# Fitting an antibody Fv to 5-formyltetrahydrofolate cyclo-ligase

The surface covered by this antibody Fv spans a helix rich in basic side chains, a short strand and several neighboring loops. It belongs to the target, 5-formyltetrahydrofolate cyclo-ligase from Oxalobacteraceae. All structures and binding effects described here are computed, not measured.

Target sequence: MTGESRIPRSSAASPPSAAGDATPVVAEDKASLRKALHALRRALDPAVKQEWDARICEQLMAWWRHNKFENIGVYWPLAGEPDLLPAYGHLAAAGVRLALPVVLEKNAILGFAEWQPGEAMECDRMGVAVPKDLRAVERPEALVIPCLGFNAHGYRLGYGGGYYDRTLEAEPRPLTLGIAYAHSAAVFPDAPHDVALDLVITERTAPR

Starting binder: VH: QITLKESGPTLVKPTQTLTLTCTVSGFSLTTTIMHWIRQPPGKALEWLGVIEPRSITGYNAAFMSRLTITKDNSKNQVVLTMNNMDPVDTATYYCARDADPESPRLYWGQGTLVTVSS VL: DIQMTQSPSSLSASVGDRVTITCKASQDIDDELAWYQQKPGKAPKLLIYDADDRETGVPDRFSGSGYGTDFTFTISSLQPEDIATYFCQQSFEYPRTFGQGTKLEIK

The predicted pose of the binder on its target:
């Protein structure tokens, strides 16, 4: 029998789209698109959300076990965002140092503050939860980034402030893991100043 | 069907602590952002603070040294505590819900007038 | 903090008139602006959110427009039940801030 047992599959094809079989959302402009994507989040059944969030947590842990970053920038989940707090607990228990984004100056790049799950938190001016005791750290080499939407080219649609895009322009660029639900796949043009994500994870992303 | 009702004392002496309770029905505090806002007689509304579904709070810097917002999801109650009351704190106090963080808008309770005087 | 400057502070108009109230933000707030109606002794009632979206059950005569710093609220044909104070609110950041209000009276 031939000595060639198989062709490695990982070298031939892009992974399946994070959108799976979901139809991309289309709208006239980015403001209308954000409105439509927010409506999808509001309509999500809480039990379905819990199941999808658990799948995304599993994918984040699998990604971390393969990549083994010691410092990770993560996001505090707003209502309607994928709730990754359980995965953050496991990362911290494994010795990963977590940091949360903080707005230190309007229209600037994001700062990052060290964060331990369970410490006291408060809302900043933007309504984002931050540690009450802010301990600034350098931007982590890996970032877990929430996406309101994402397009077929791996660009994210954010909440309109541009903070992540400005942060991602800085060298050396971090590894970026976008987090979204598959139904938030959308059609919108790539902007000249935006940075594509290295990976998008949804509840439909297959690890294998 | 959705209601918000503020309750508590209508008269408080200077230096005393004010405690107001907002009792809600028709929605869940586990998914809803809640605000406290006041209106001094004849003056503009003043935002006091917020409590988010996970009990993370934010306060107006002008009041934050005297202000605590808490909630009890099982009792459907949001509580405002304001220390060291002064006659300038005389106002109608409102709780308000903001059910959509992506399209913020306020739905108000009926309000309760609190008078601070000797 | 974002300052909201509302004008006029008071207004008298006849039934059937078109009424216009303006609100100016001290910085760009995108479309994060709401308009409220407050009748004497009553809680504020939401009329318009996101600058131009009418709340469910609000009559078509109420409308809003604007983006950035300059916002307009309009009653296309004033009705007797529209006697109230009207005010804007920015929802772009904390602290939330409000216009001083416009007291609307019928001539």
């Amino acid at each position: 029998m031939t000595g060639e047992s198989r062709i490695p599959r990982s070298s031939a094809a892009s992974p399946p789209s994070a959108a799976g079989d979901a139809t991309p959302v289309v709208a006239e402009d980015k403001a209308s698109l954000r409105k439509a994507l927010h409506a999808l989040r509001r309509a999500l059944d809480p039990a379905v959300k819990q199941e999808w969030d658990a799948r995304i947590c599993e994918q984040l842990m699998a990604w971390w076990r393969h990549n083994k970053f010691e410092n990770i920038g993560v996001y505090w989940p707003l209502a309607g965002e994928p709730d990754l707090l359980p995965a953050y607990g496991h990362l911290a228990a494994a010795g990963v140092r977590l940091a949360l984004p903080v707005v230190l100056e309007k229209n600037a790049i994001l700062g990052f503050a060290e964060w331990q799950p369970g410490e006291a938190m408060e809302c900043d001016r933007m309504g984002v939860a931050v540690p009450k005791d802010l301990r600034a750290v350098e931007r982590p080499e890996a970032l877990v980034i929430p996406c309101l939407g994402f397009n077929a080219h791996g660009y994210r649609l954010g909440y309109g402030g541009g903070y992540y895009d400005r942060t991602l322009e800085a060298e050396p660029r971090p590894l970026t893991l976008g987090i979204a639900y598959a139904h938030s796949a959308a059609v919108f043009p790539d902007a000249p100043h935006d940075v594509a994500l290295d990976l998008v994870i949804t509840e439909r992303t297959a690890p294998r | 069907q959705i209601t918000l009702k503020e309750s508590g004392p209508t008269l408080v002496k200077p230096t005393q602590t004010l405690t107001l309770t907002c009792t809600v029905s028709g929605f869940s505090l586990t998914t809803t952002i809640m605000h406290w806002i006041r209106q001094p007689p004849g003056k503009a509304l003043e935002w006091l603070g917020v409590i988010e579904p996970r009990s993370i709070t934010g306060y107006n810097a002008a009041f934050m040294s005297r202000l605590t917002i808490t909630k009890d999801n099982s009792k459907n109650q949001v509580v405002l505590t304001m220390n060291n009351m002064d006659p300038v704190d005389t106002a109608t106090y409102y709780c308000a819900r903001d059910a959509d963080p992506e399209s913020p808008r306020l739905y108000w309770g009926q309000g309760t007038l609190v008078t601070v005087s000797s | 903090d974002i300052q909201m400057t509302q004008s006029p502070s008071s207004l008298s108009a006849s039934v059937g008139d078109r009424v216009t109230i303006t609100c100016k933000a001290s910085q760009d707030i995108d479309d994060e602006l709401a308009w409220y109606q407050q009748k004497p002794g009553k809680a504020p009632k939401l009329l318009i959110y996101d600058a131009d979206d009418r709340e469910t059950g609000v009559p078509d005569r109420f409308s809003g427009s604007g983006y950035g710093t300059d916002f307009t609220f309009t009653i296309s044909s004033l009705q007797p039940e529209d006697i109230a104070t009207y005010f804007c609110q920015q929802s772009f950041e904390y602290p939330r801030t409000f216009g001083q209000g416009t007291k609307l009276e019928i001539k």

Binder residues carry the label VH or VL, and unlabeled residues belong to the target. Numbering runs sequentially along each chain and follows no antibody scheme. Each candidate is built from the running best, initially the starting binder, and compared with it.

## 1. VH Val50→Asp

VH Val50, in CDR-H2, only grazes Cys123 on the target strand. For the aspartate variant, the predicted strength of binding shrinks sharply.

The complex cannot be modelled with confidence, so the new contacts are unknown. Valine may support the loop from a sheltered position, where a carboxylate would be costly to remove from water. The mutation is discarded.

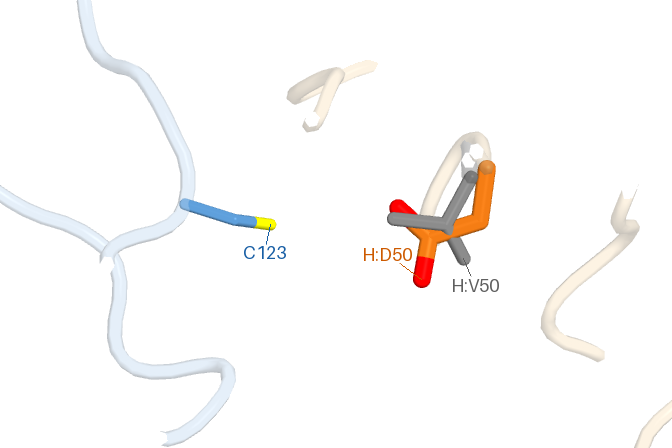
VH Val50→Asp beside Cys123, with the variant laid onto the earlier pose, the old side chain gray, the new one orange and the target residue blue. The close-ups each come from a single predicted structure, whose polar contacts are dashed; the description keeps to bonds found in a majority of the models.

## 2. VL Phe92→Tyr

This mutation adds a hydroxyl to a CDR-L3 ring that lightly brushes Lys106 and Met126. In the prediction, it seems binding-neutral.

The tyrosine rests against Lys106, but this closer contact apparently adds little to what phenylalanine offers. VL Phe92 stays.

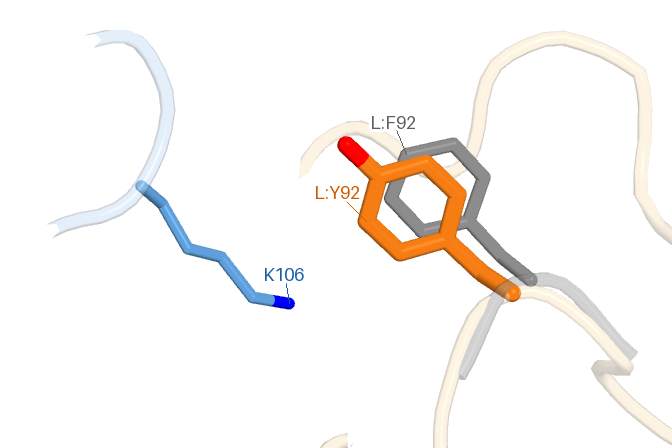
VL Phe92→Tyr beside target Lys106.

## 3. VL Asp31→Phe

VL Asp31, in CDR-L1, has no stable contact with the target. The binder with phenylalanine here is predicted to outbind the running best.

The ring lies against Arg34 and Lys35 on the helix. Elsewhere, VH Pro101 meets Ala79, VH Glu102 meets Arg41, and VL Asp50 gains a backbone hydrogen bond to Lys35, while packing is lost between VH Arg54 and Trp76 and between VL Glu93 and Arg125. Arginine and lysine carry their charges on long hydrocarbon stems, and covering those stems probably explains the gain. This candidate becomes the running best.

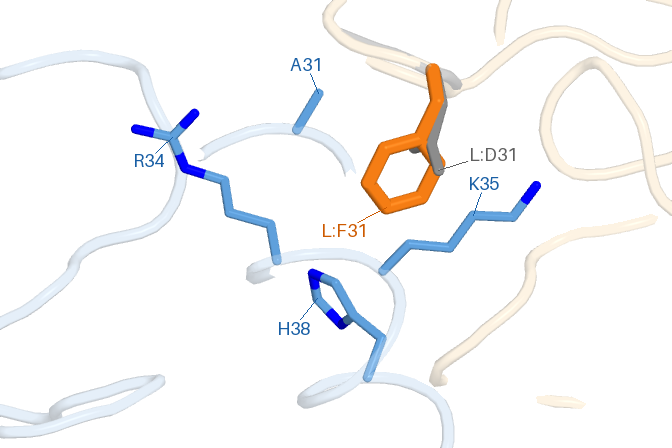
VL Asp31→Phe near Ala31, Arg34, Lys35 and His38, with the old binder laid onto the new pose.

## 4. VH Thr57→Trp/Pro101→Val

VH Thr57, in CDR-H2, shares a backbone-to-backbone hydrogen bond with Cys123, and VH Pro101, in CDR-H3, sits against Ala79. With both mutations, the computed affinity for the target falls steeply.

Tryptophan keeps the hydrogen bond and valine still meets Ala79, so the contacts do not explain the loss. The bulky indole or the loss of proline's rigidity could be responsible, but the pair cannot separate these effects. Neither mutation is kept.

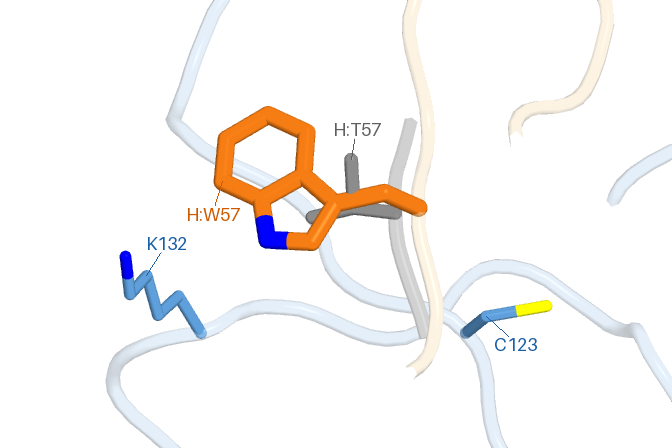
VH Thr57→Trp with target Cys123 and Lys132.

## 5. VH Ile56→Lys/Ser103→Tyr

VH Ile56, in CDR-H2, nestles among Trp76, Met121, Glu122, Cys123 and Ala129. VH Ser103, in CDR-H3, touches Arg42 and hydrogen-bonds to it. The modelling suggests that this pair, placed in the running best, is strongly unfavorable to binding.

No reliable arrangement of the complex emerges. Lysine would put a charge into a largely nonpolar patch, and tyrosine might crowd Arg42; either could do the damage. Both are dropped.

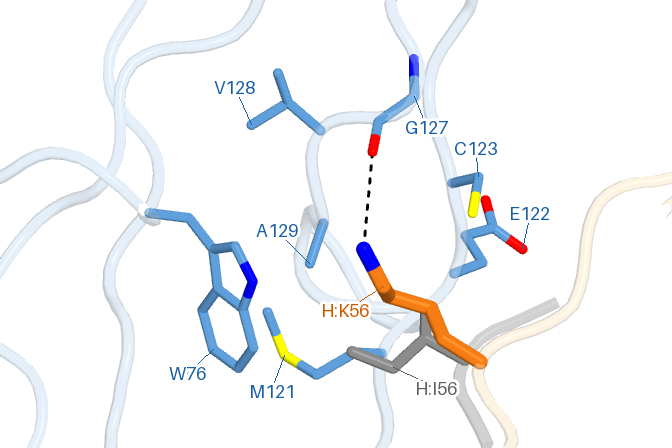
VH Ile56→Lys among target Trp76, Met121, Glu122, Cys123 and Ala129.

## 6. VH Arg54→Tyr

VH Arg54, in CDR-H2, forms a salt bridge with Asp83 and leans on Leu85. For the tyrosine variant, the modelled strength of binding shrinks.

The ring contacts Trp76 and Leu85 but cannot replace the ion pair. VL Tyr94 also gains contact with Cys123 and loses a backbone hydrogen bond to Arg125. The added packing probably fails to repay these polar losses, and arginine is retained.

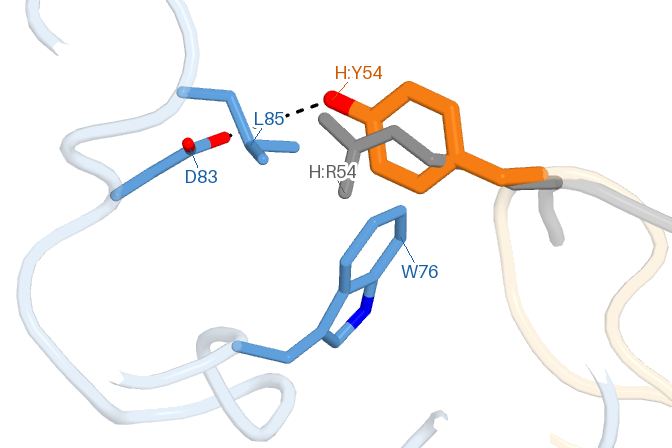
VH Arg54→Tyr with target Trp76, Asp83 and Leu85.

## 7. VH Glu52→Thr

VH Glu52, in CDR-H2, rests against Cys123. Replacing it with the shorter, uncharged threonine seems to leave predicted binding unchanged.

Threonine scarcely reaches Cys123, which suggests that neither this contact nor the glutamate's charge contributes much. The running best is unchanged.

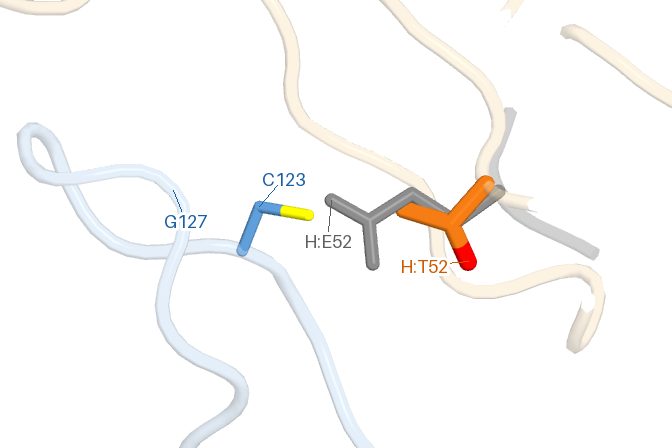
VH Glu52→Thr near target Cys123 and Gly127.

## 8. VL Asp50→Gly

VL Asp50, in CDR-L2, hydrogen-bonds to Lys35 through its backbone. The binder with glycine here is expected to match the running best.

Glycine makes the same bond. A main-chain interaction can survive removal of the side chain, which likely accounts for the tolerance. With nothing gained, aspartate stays.

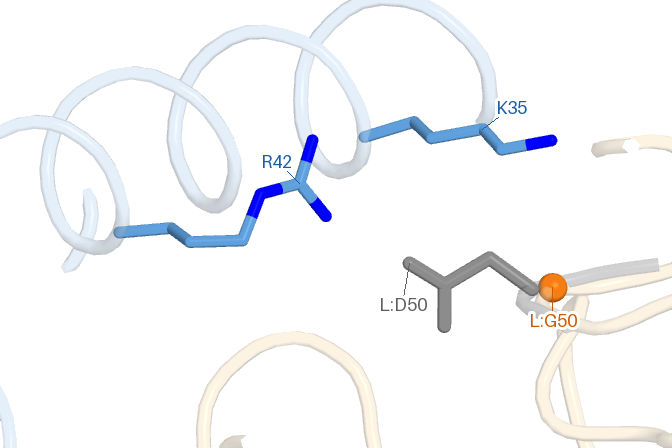
VL Asp50→Gly near target Lys35 and Arg42.

## 9. VH Thr57→Tyr

VH Thr57, the backbone partner of Cys123, now changes alone. With tyrosine, the predicted affinity falls.

The hydrogen bond persists and VL Tyr94 gains contact with Cys123, so no lost contact accounts for the result. Both candidates with an aromatic residue here fare poorly, hinting that a small, β-branched side chain better suits this backbone pairing. Threonine is retained.

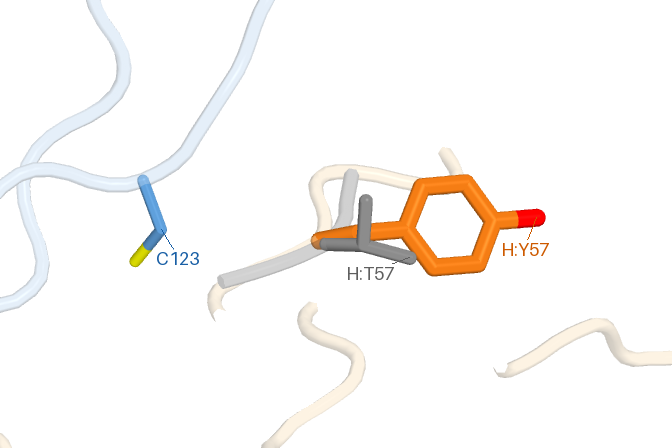
VH Thr57→Tyr beside target Cys123.

## 10. VH Pro104→Lys

VH Pro104 lies in CDR-H3 and makes no lasting contact with the target. It seems from the computation that lysine, placed in the running best, is favorable to binding.

Lysine makes no lasting contact either, leaving the gain without a direct explanation. One possibility is that removing proline lets the loop settle into a more suitable shape. The mutation is carried forward alongside VL Phe31.

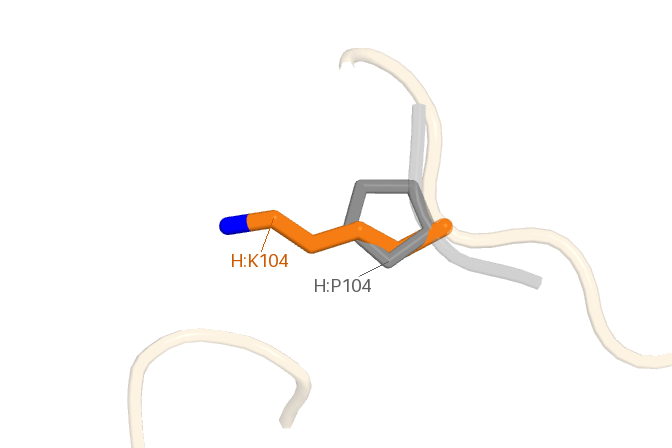
VH Pro104→Lys, with no target residue close enough to be drawn.

## 11. VH Glu52→Gln

This mutation turns the carboxylate of VH Glu52, which lies against Cys123, into an amide. For this variant, the predicted strength of binding persists.

Glutamine hydrogen-bonds to the backbone of Gly127, and VL Tyr94 meets Cys123. However, the salt bridges from VH Arg54 to Asp83 and from VH Glu102 to Arg41 disappear. Gains and losses may cancel, and the mutation is not adopted.

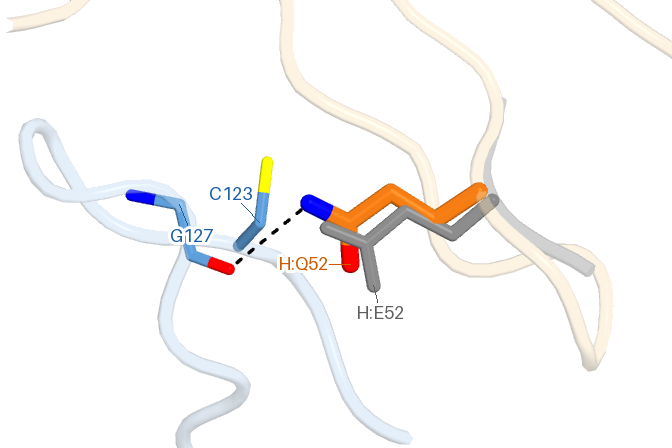
VH Glu52→Gln near target Cys123 and Gly127.

## 12. VL Phe92→Tyr

In the present running best, VL Phe92 skims Met126 and Tyr159. Tyrosine again seems binding-neutral in the prediction.

It makes only glancing contact with Met126, Tyr159 and Gly161, and the salt bridge from VH Glu102 to Arg41 is lost. Similar results in two backgrounds suggest that the hydroxyl has little to do here. Phenylalanine stays.

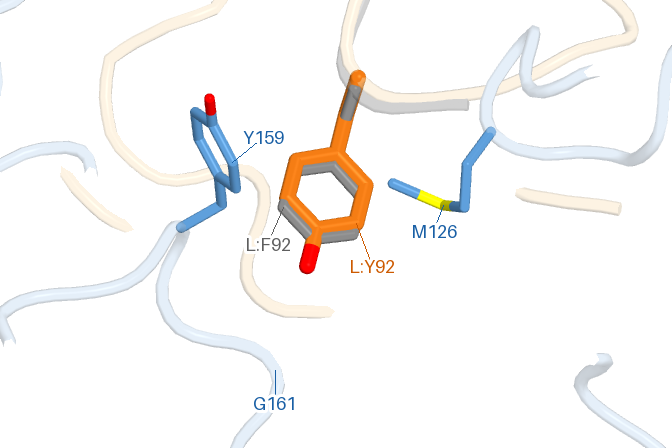
VL Phe92→Tyr with target Met126, Tyr159 and Gly161.

## 13. VL Asp53→Tyr

VL Asp53, in CDR-L2, forms a salt bridge with Lys35. The binder with tyrosine here roughly matches the running best in computed affinity.

The ring lies against Lys35 and Arg42. Packing along these long side chains apparently compensates for the missing charge pair without improving on it, so aspartate is kept.

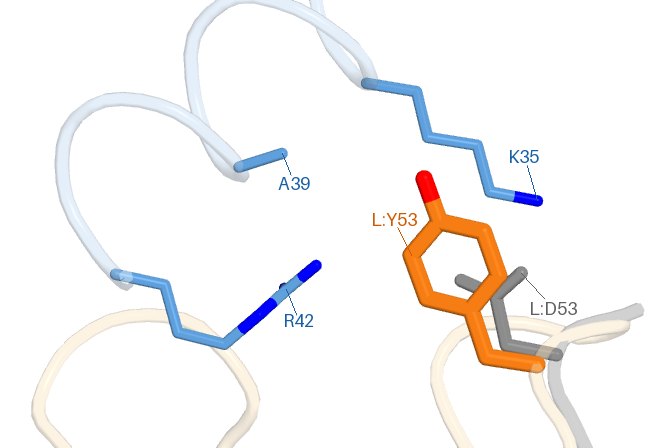
VL Asp53→Tyr with target Lys35, Ala39 and Arg42.

## 14. VH Ala99→Phe/Glu102→Val

Both positions belong to CDR-H3. VH Ala99 has no stable target contact, whereas VH Glu102 lies against His38, Arg41 and Arg42, with a hydrogen bond to His38 and a salt bridge to Arg41. With the two mutations, the predicted affinity rises.

Valine contacts Arg41, Arg42 and Ala79 and bonds to His38 through its backbone, while phenylalanine finds no steady partner on the target. In addition, VH Arg54 meets Trp76, VL Asp30 hydrogen-bonds to the backbone of Gly160, and VL Tyr49 gains packing against Arg42 as VH Asp100 loses it.

Valine may fit compactly between the helix and Ala79, and phenylalanine may brace the loop from within, but neither can be credited alone. Both enter the running best.

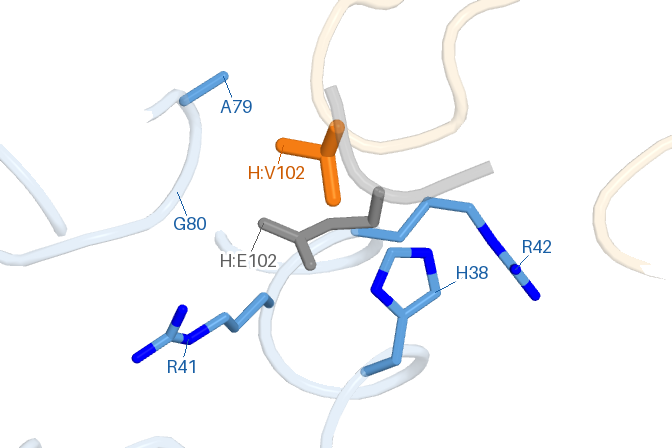
VH Glu102→Val among target His38, Arg41, Arg42, Ala79 and Gly80.

## 15. VH Glu52→Gln/VL Asp53→Thr

VH Glu52 now has no steady target contact, while VL Asp53 forms salt bridges with both Lys35 and Arg42. The modelling suggests that this pair of mutations is unfavorable to binding.

Glutamine again bonds to the Gly127 backbone, but threonine hardly reaches Lys35. VL Asp30 loses its bond to Gly160 and VL Phe92 its packing against Met126, although VH Asp100 regains contact with Arg42.

Because glutamine alone is neutral in an earlier background, threonine is the likelier cause: it offers neither aspartate's charge nor tyrosine's broad surface. Neither mutation is kept.

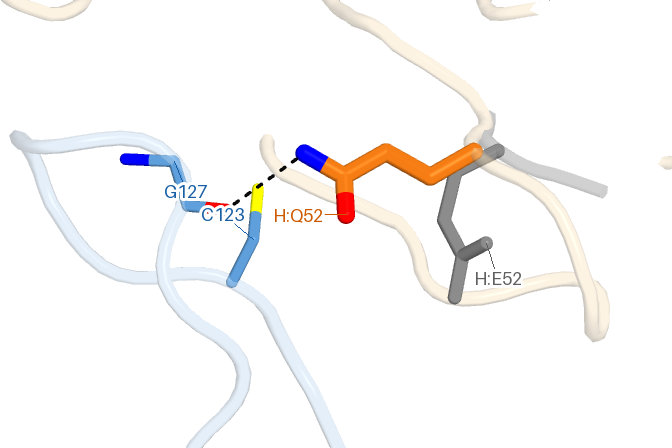
VH Glu52→Gln with target Cys123 and Gly127.

## The resulting design

The best design overall is candidate 14, which carries VL Asp31→Phe and VH Ala99→Phe/Glu102→Val/Pro104→Lys. It is predicted to bind far better than the starting binder, and its interface is modelled with confidence.

Final sequence: VH: QITLKESGPTLVKPTQTLTLTCTVSGFSLTTTIMHWIRQPPGKALEWLGVIEPRSITGYNAAFMSRLTITKDNSKNQVVLTMNNMDPVDTATYYCARDFDPVSKRLYWGQGTLVTVSS VL: DIQMTQSPSSLSASVGDRVTITCKASQDIDFELAWYQQKPGKAPKLLIYDADDRETGVPDRFSGSGYGTDFTFTISSLQPEDIATYFCQQSFEYPRTFGQGTKLEIK

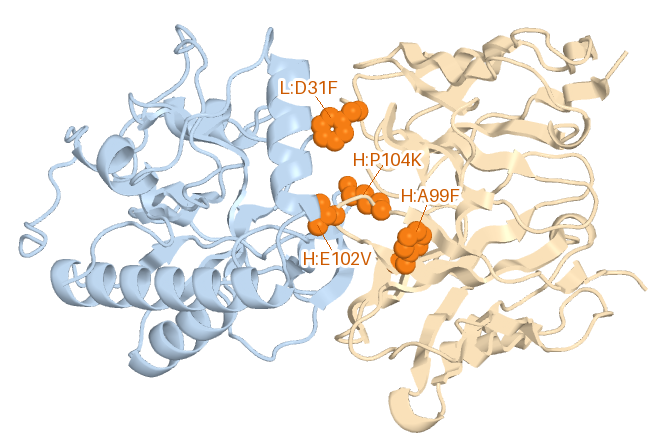
The whole final complex, with the target pale blue, the binder pale orange and side chains that differ from the start shown as orange spheres.

## What this target wants from a binder

Along the basic helix, the predictions favor nonpolar packing combined with acidic partners. An aromatic ring at VL 31 covers Arg34, Lys35 and His38, while VL Asp50, Asp52 and Asp53 pair with Lys35, Arg42 or both. The side chain at VL 50 appears dispensable, and VL 53 accepts aspartate or tyrosine. In CDR-H3, the favored combination is VH Val102 at the interface with VH Phe99 and VH Lys104, whose effects, if any, seem indirect.

Around the strand, the predictions favor the original CDR-H2: hydrophobic VH Ile56 in the patch around Trp76 and Met121, compact VH Thr57 pairing with the Cys123 backbone, and arginine at VH 54. Nearby, VL Asp1 and VL Glu93 supply negative charge for Arg125, and VL Tyr94 adds packing and backbone hydrogen bonds.

The predictions disfavor aspartate at VH 50 and tyrosine at VH 54 or VH 57. Lysine at VH 56, tryptophan at VH 57, valine at VH 101, tyrosine at VH 103 and threonine at VL 53 also warrant caution, although the evidence against each comes only from a paired mutation.